# Nanobody designs against an antibiotic biosynthesis monooxygenase from Hyphomicrobiales

Target sequence: MPKFANVVTIEVAPGRRDQVVALLAAHKARLKSEPGTLQFEVLLPKDDDTKVLSFEMYRDAAAFEVHLNGASLAQLREETAGMVMKLHGVHCAVVD

Starting nanobody (VHH), numbered sequentially along the chain: QVQLQESGGGLVQAGGSLTLSCAVSGLKFSLLDVGWFRQAPGKEREFVAAIDKAFLLTYYTDSVKGRFTISRDNAKNTVFLQMNSLKPEDTAVYYCAAGRYFSTIDEGGRREVLYWGQGTQVTVSS

Backbone model:
């Protein structure tokens, strides 16, 4: 099964980036118990403090579906309520 | 077979309310952003509302903010549009839409839609 990547841009509410980053780091730690989620990185654009990025790697598209329905994302969604303004991602195939 | 089937349209007096539903089959609903567009006679199809798959963020066109509420139920593969305080200018065919990320739809992003429903008529009389 081909690996599935998702590169997500998260626009944060003013003054909330540090808090969103902390919640994403906790989410990343919880994903260790989600075996189809192969990699999850939280990235800070150096010159844009309105955004946080995530680089996400899944074993396949089915693993991405498990992540979307998973308990850790559900928790993150509740914790970040009102702090995330906009979210856009790009689904990617991985080139070997 | 992919199907997006709208229901809940009809005739309502100005100031009234309607709830639209869209049942989605043949797709992994939880992997999709879902939303609503509308087309009035003689006009282009325009974005109304969307709800994203990951954070359940909601997006609305300005003319419906505060009056319309979008929601989704992933267990039932259904997206809903609660329309309150309806106005004659809300009269249109309302189309269910599904795609990957709808966050760019405010910029005329009909190209983000991968699947369309057949539409349901909403008519608001004065």
């Amino acid at each position: 099964m081909p690996k599935f990547a998702n590169v997500v841009t998260i626009e944060v509410a003013p003054g909330r980036r540090d808090q969103v980053v902390a919640l994403l780091a906790a989410h990343k730690a919880r994903l260790k118990s989600e075996p189809g989620t192969l990699q999850f990185e939280v990235l800070l654009p150096k010159d844009d403090d309105t955004k946080v990025l995530s680089f996400e790697m899944y074993r396949d598209a089915a693993a991405f579906e498990v992540h979307l329905n998973g308990a850790s994302l559900a928790q993150l969604r509740e914790e970040t309520a009102g702090m995330v303004m906009k979210l856009h991602g790009v689904h990617c195939a991985v080139v070997d | 077979q992919v199907q997006l089937q709208e229901s809940g349209g009809g005739l309502v007096q100005a100031g009234g309310s309607l709830t639209l539903s869209c049942a989605v089959s043949g797709l992994k609903f939880s992997l999709l952003d879902v939303g609503w567009f509308r087309q009035a006679p003689g006009k282009e199809r325009e974005f109304v509302a969307a709800i994203d798959k990951a954070f359940l963020l909601t997006y609305y066109t300005d003319s419906v903010k505060g009056r319309f509420t979008i929601s989704r139920d992933n267990a039932k593969n259904t997206v809903f549009l609660q329309m309150n305080s309806l106005k004659p200018e809300d009269t249109a065919v309302y189309y269910c839409a599904a795609g990957r990320y709808f966050s760019t739809i405010d910029e005329g992003g009909r190209r983000e839609v991968l699947y369309w429903g057949q539409g349901t008529q909403v008519t608001v009389s004065s």

All structures here are predicted, and each outcome comes from comparing computed interfaces rather than from measurement.

## CDR1, CDR2 and their neighbors at the interface

Aspartate in place of Leu56 in CDR2, together with tryptophan in place of Ser103 in CDR3, underperforms the starting nanobody by a wide margin in silico. In the starting design, Leu56 rests against target Arg77, and Ser103 hydrogen-bonds to the backbone of target Leu87. The variant cannot be placed reliably on the target. Lost nonpolar contact or crowding by tryptophan could be responsible.

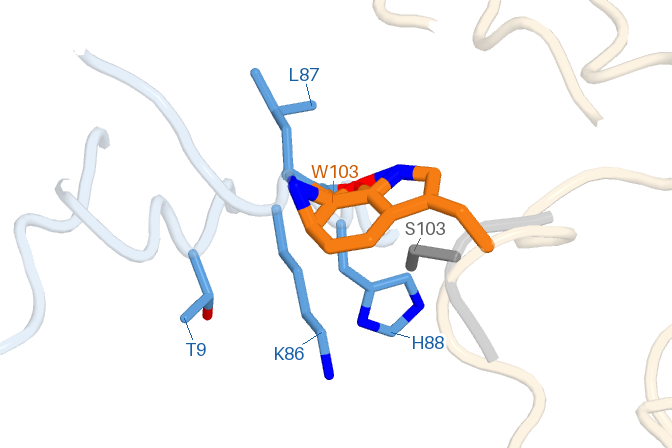
Tryptophan in place of Ser103 near target Lys86, Leu87 and His88, with the old side chain gray, the new one orange and target residues blue. Throughout, dashed lines are the polar contacts of just the one model drawn; the text follows the consensus of the predictions, so the two can differ.

With tyrosine in place of Asp52 and glutamine in place of Leu56, both in CDR2, the design greatly underperforms its parent, the best design so far. Asp52 only grazes target Leu87, while Leu56 lies against target Arg77. No dependable binding mode emerges, and the effect of the bulky ring cannot be separated from that of the polar amide.

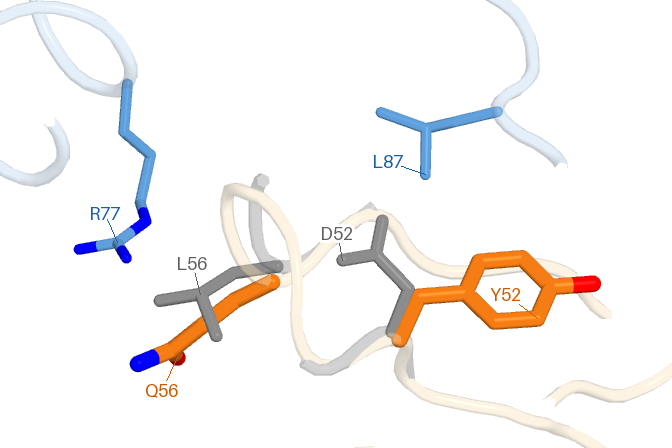
Tyrosine in place of Asp52 and glutamine in place of Leu56, overlaid on the parent's pose near target Arg77 and Leu87.

Asparagine in place of Leu31 in CDR1 is enough to make the design underperform severely in silico. Leu31 nestles against Phe64 and Glu65 on a target helix, whereas the variant has no well-defined position. Asparagine is similar in size but polar, which suggests that this patch favors a hydrophobic partner.

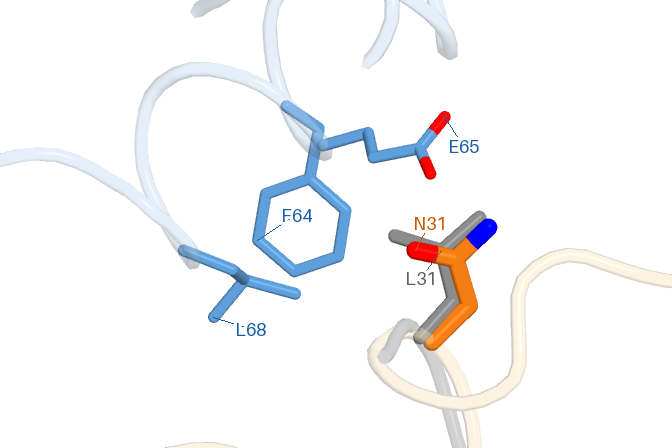
Asparagine in place of Leu31, overlaid on the parent's pose beside target Phe64, Glu65 and Leu68.

A design with leucine in place of Phe55 and phenylalanine in place of Leu56 outperforms the parent in silico. Leu55 keeps the old ring's contacts with target Leu76, Val84 and Leu87, and Phe56 still meets target Arg77. The binder's Lys53 gains a backbone hydrogen bond to that arginine, although its Ser30 and Tyr101 lose hydrogen bonds elsewhere. Leucine may fit the hydrophobic cluster more easily, and an aromatic ring can lie favorably along an arginine, but neither is tested alone. Both replacements carry forward.

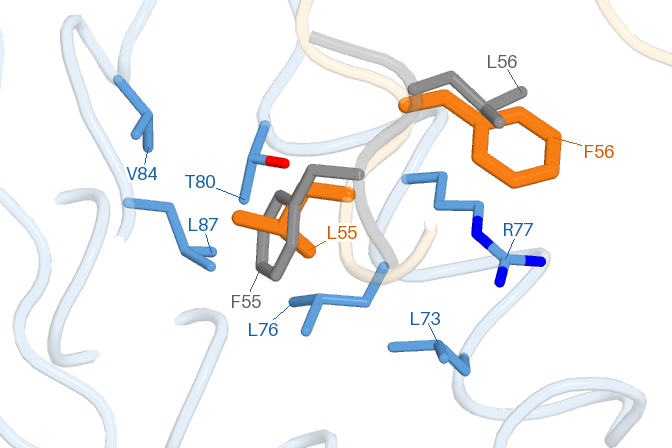
Leucine in place of Phe55 and phenylalanine in place of Leu56, with target Leu76, Arg77, Val84 and Leu87.

Arginine in place of Lys28 and lysine in place of Leu31, both in CDR1, yield a design that falls far below the new parent in silico. Lys28 forms a salt bridge with target Glu65, and Leu31 covers that residue and target Phe64. The variant's placement is too uncertain to assign contacts. Since arginine preserves the charge, the likelier cause is again the loss of a hydrophobic residue at position 31.

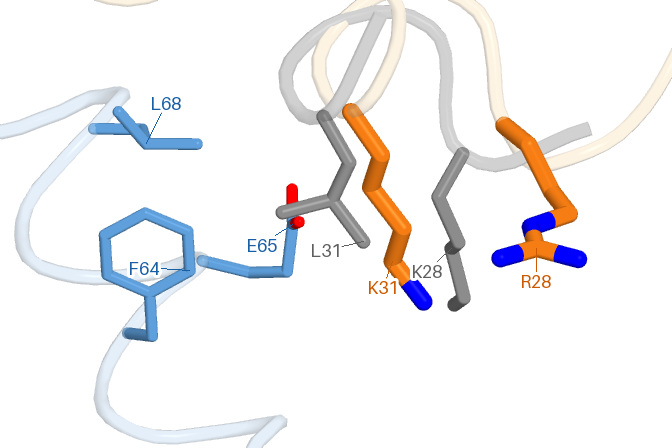
Arginine in place of Lys28 and lysine in place of Leu31 near target Phe64, Glu65 and Leu68.

Isoleucine in place of Ala54 in CDR2 outperforms the parent. Like alanine, it touches target Leu87 and makes a backbone hydrogen bond to target Arg77. The larger nonpolar side chain plausibly fills the space by Leu87 more completely. Elsewhere, the binder's Ser30 and Tyr101 recover hydrogen bonds to target Glu65 and Asn6, respectively. Ile54 joins the parent.

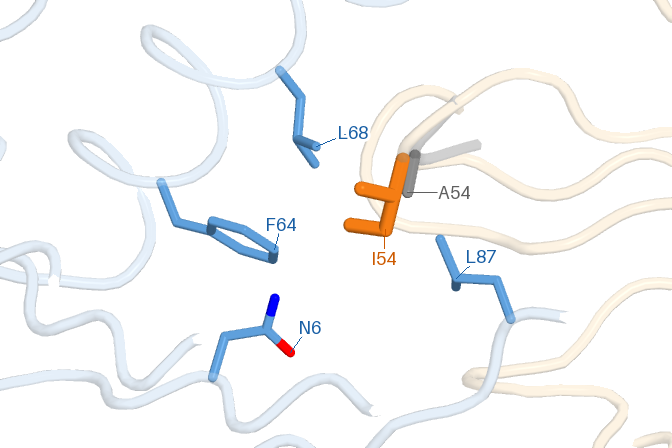
Isoleucine in place of Ala54 among target Asn6, Phe64, Leu68 and Leu87.

## The target's strands and flanking helices

Pairing histidine in place of Ser30 in CDR1 with methionine in place of Tyr101 in CDR3 gives a design that underperforms heavily in silico. Ser30 hydrogen-bonds to target Glu65 and Asn69, and histidine keeps only the Glu65 bond. Tyr101 lies along the target strand from Leu87 to His91 and hydrogen-bonds to target Asn6, while methionine finds no lasting partner. Neighboring CDR3 contacts also disappear, and either replacement could account for the drop.

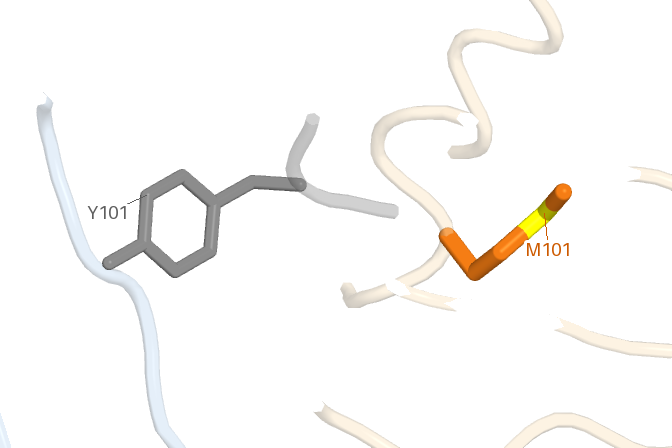
Methionine in place of Tyr101, with the old binder overlaid on the new pose and no target residue close enough to draw.

Serine in place of Tyr101, on its own, performs on a par with the parent. The ring's broad strand contact and its bond to target Asn6 give way to a hydrogen bond with the backbone of target Gly89. That bond may compensate, and the tyrosine appears less essential than its footprint suggests. The parent keeps Tyr101.

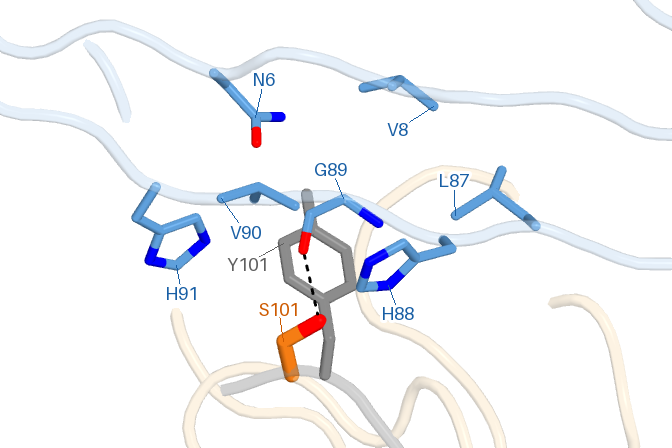
Serine in place of Tyr101 beside target Asn6 and the strand from Leu87 to His91.

When CDR2 carries proline in place of Leu55 and lysine in place of Phe56, the design underperforms drastically. The parent's contacts, from Leu55 to target Leu76, Val84 and Leu87 and from Phe56 to target Arg77, have no counterpart because no credible complex is predicted. Proline may distort the loop, and lysine would bring a positive charge up against the arginine.

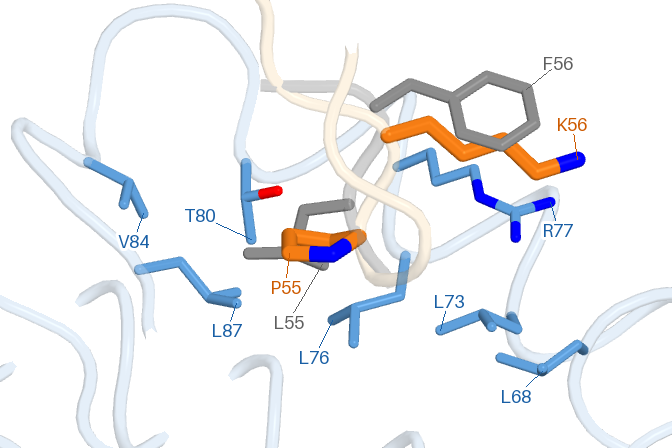
Proline in place of Leu55 and lysine in place of Phe56, overlaid on the parent's pose near target Leu76, Arg77, Val84 and Leu87.

Glutamate in place of Arg100 and glycine in place of Arg111, both in CDR3, together outperform the parent in silico. Glu100 leans on target His91 just as arginine does, and position 111 has no consistent target contact before or after. The contacts do not explain the gain, which might reflect reduced positive charge or altered loop flexibility. Both replacements are retained.

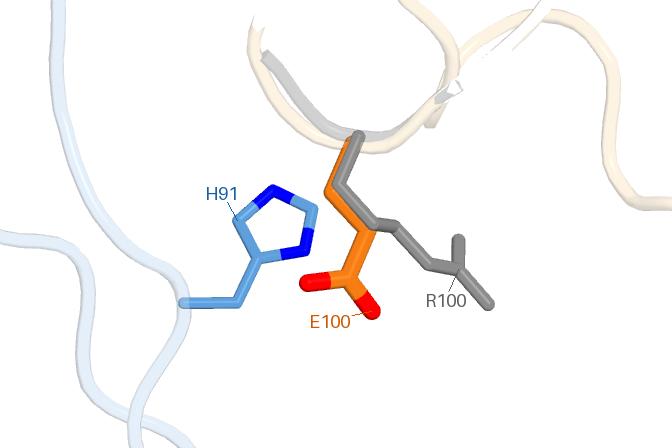
Glutamate in place of Arg100 next to target His91.

Tyrosine in place of Ser30 greatly underperforms this parent. It keeps the hydrogen bond to target Glu65 and presses against Glu65 and Asn69, but no longer hydrogen-bonds to Asn69. The binder's Lys53 also loses contact with target Phe64 and His91. A ring here may shift the binder on the helix, which would also fit the earlier histidine design.

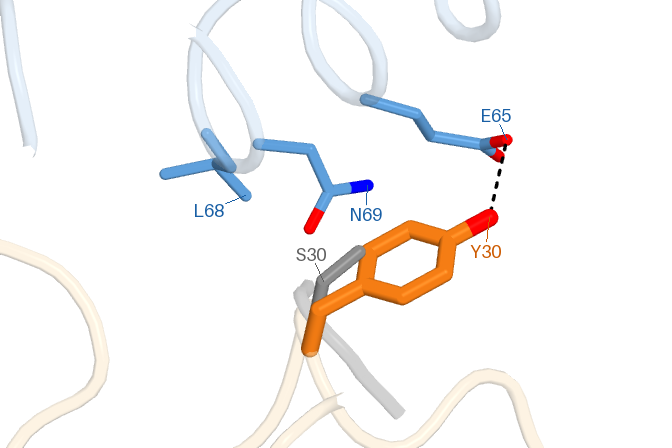
Tyrosine in place of Ser30 against target Glu65, Leu68 and Asn69.

The design combining serine in place of Tyr101 with methionine in place of Phe102 underperforms in silico. This time Ser101 makes no persistent contact, so nothing offsets the tyrosine's lost hold on the target strand and Asn6. Neither residue at position 102 engages the target steadily. Phe102 may help shape CDR3, although the parent has also changed since serine was tested alone.

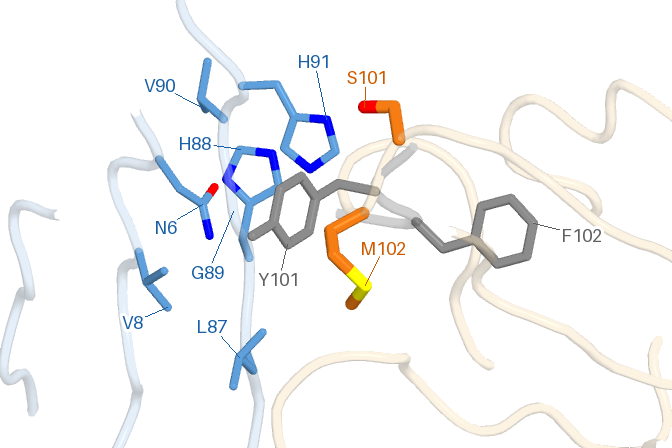
Serine in place of Tyr101 and methionine in place of Phe102 near target Asn6 and Leu87 through His91.

## CDR2 and the surface around target Lys86 and Leu87

Methionine in place of Asp52 underperforms the parent in silico. It makes fuller contact with target Leu87 than aspartate does, but the binder's Lys53 and Ile54 both lose their backbone hydrogen bonds to target Arg77. The longer side chain seems to gain nonpolar contact at the expense of the loop's alignment.

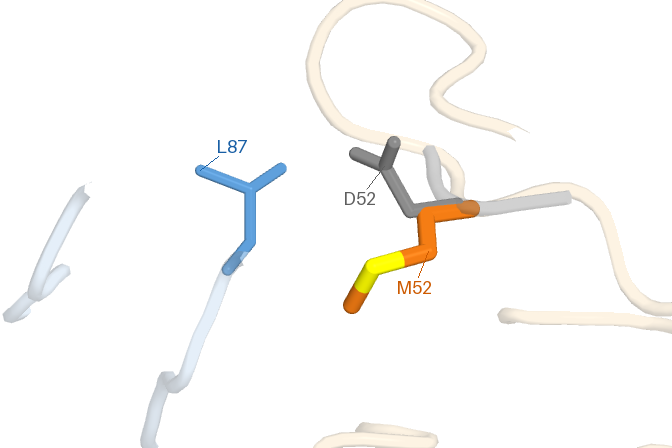
Methionine in place of Asp52 beside target Leu87.

Threonine in place of Glu107 in CDR3 leaves performance essentially unchanged. The salt bridge to target Lys86 is lost, and threonine has no regular partner, but the binder's Asp106 now touches that lysine. The adjacent acid may stand in, or the bridge may contribute little. Glu107 stays in the parent.

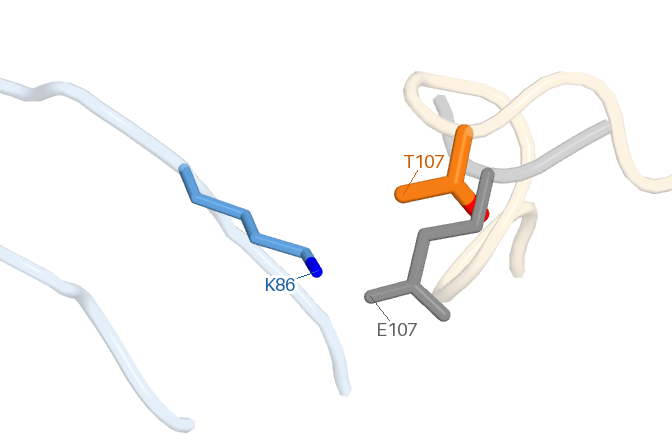
Threonine in place of Glu107 near target Lys86.

With glycine in place of Leu31 and histidine in place of Tyr101, the design underperforms. Glycine gives up the contact with target Phe64 and only brushes target Glu65 and Leu68, and the binder's Lys28 loses its salt bridge to Glu65. His101 touches target His88 and bonds to the backbone of target Gly89, covering less of the strand than tyrosine. The result agrees with a need for hydrophobic bulk at position 31, though histidine may contribute.

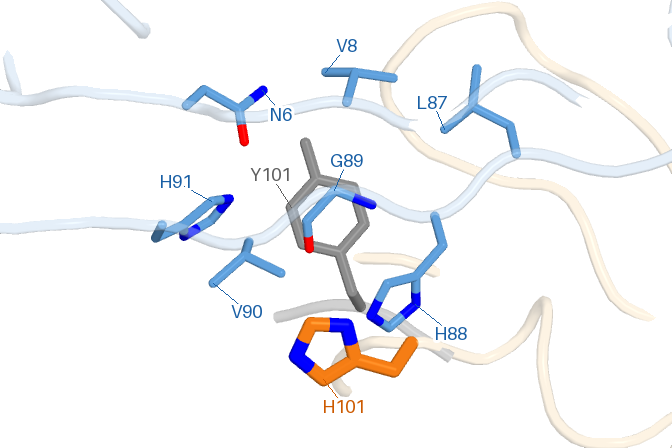
Histidine in place of Tyr101 beside target Asn6, His88, Gly89 and His91.

Tyrosine in place of Ser30, now accompanied by valine in place of Asp52, underperforms by a large margin in silico. Tyr30 again trades the hydrogen bond to target Asn69 for contact through its bulk, and the binder's Lys28 disengages from target Glu65. Val52 lacks even aspartate's marginal contact with target Leu87. Tyrosine alone causes a large drop, so valine need not be responsible.

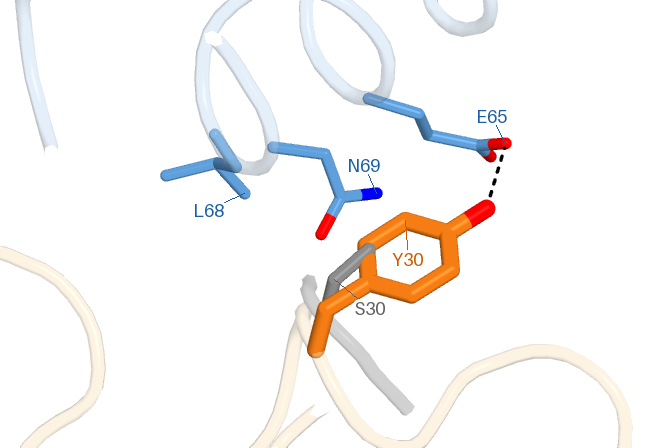
Tyrosine in place of Ser30 alongside target Glu65, Leu68 and Asn69.

Isoleucine in place of Leu57 in CDR2 matches the parent in silico. Leucine touches target Val84 and Lys86, whereas isoleucine reaches only Val84. The contact with the lysine therefore appears dispensable. The replacement is not carried forward.

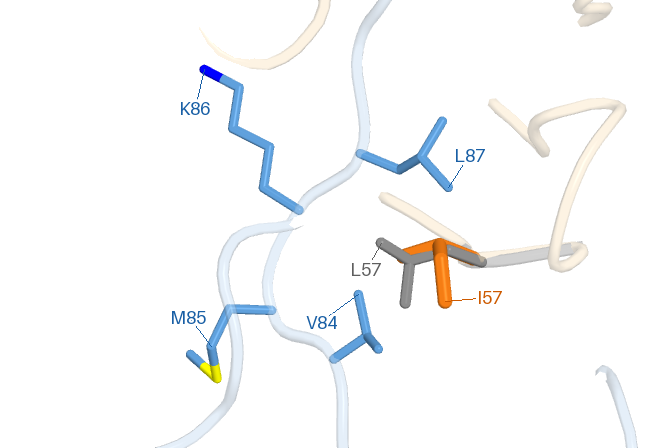
Isoleucine in place of Leu57 near target Val84 and Lys86.

## The target strand from Lys86 to His91

A design bearing valine in place of Leu57 and asparagine in place of Ser103 outperforms the parent in silico. Val57, like isoleucine, keeps target Val84 and releases target Lys86. Asn103 preserves serine's contact with target His88 and adds a hydrogen bond to the backbone of target Gly89, while the binder's Asp52 settles against target Leu87. An amide suits exposed strand backbone, so the new bond is a plausible source of the gain, though the replacements are not separated. Both enter the parent.

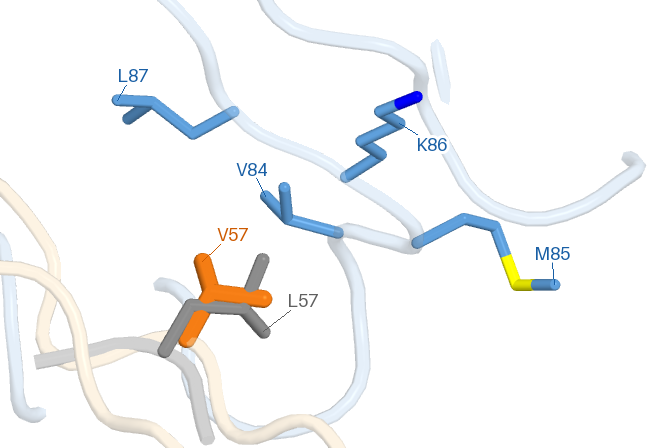
Valine in place of Leu57 near target Val84, Met85, Lys86 and Leu87.

Isoleucine in place of Glu100 neither outperforms nor underperforms the parent appreciably. Glutamate here both touches and hydrogen-bonds to target His91, and isoleucine keeps only the touch. Neither that bond nor the negative charge seems necessary. Glu100 remains.

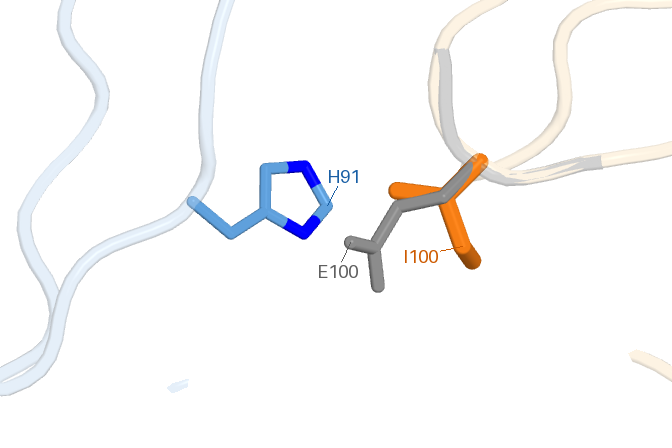
Isoleucine in place of Glu100 next to target His91.

## The interface as a whole

The best design carries Ile54, Leu55, Phe56, Val57, Glu100, Asn103 and Gly111. It far outperforms the starting nanobody in silico, and its interface is predicted with confidence.

Its sequence is: QVQLQESGGGLVQAGGSLTLSCAVSGLKFSLLDVGWFRQAPGKEREFVAAIDKILFVTYYTDSVKGRFTISRDNAKNTVFLQMNSLKPEDTAVYYCAAGEYFNTIDEGGRGEVLYWGQGTQVTVSS

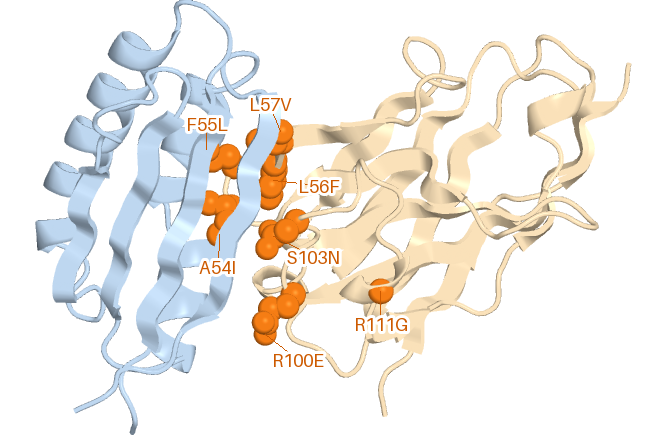
The whole final complex, with the target pale blue, the binder pale orange and side chains that differ from the start as orange spheres.

The predictions favor a hydrophobic CDR2 seated between the target's helices and strands. Binder Ile54 meets target Leu87, Leu55 meets target Ile10, Leu76 and Leu87, and Val57 meets target Val84. Target Arg77 takes phenylalanine at position 56 and backbone hydrogen bonds from positions 53 and 54, while the binder's Lys53 also reaches target Phe64 and His91. Designs with a polar or charged residue at 56 or proline at 55 fare poorly, though always alongside another replacement. Aspartate is best left at 52, where methionine underperforms despite its added contact.

Against the target helix bearing Phe64, the favored binder residues are a hydrophobic Leu31, a small Ser30 that hydrogen-bonds to target Asn69, and Lys28 paired with target Glu65. Rings at position 30 and polar or very small residues at 31 are best avoided.

Along the target strand, the models favor hydrogen bonds to the backbone, from binder Tyr59 to target Leu87 and from binder Asn103 to target Gly89. Tyr101 covers the strand and bonds to target Asn6, although serine can substitute in one background. The binder's Asp106 pairs with target Lys86, and position 107 can lose its charge with little effect. Position 100 accepts acidic or nonpolar side chains against target His91.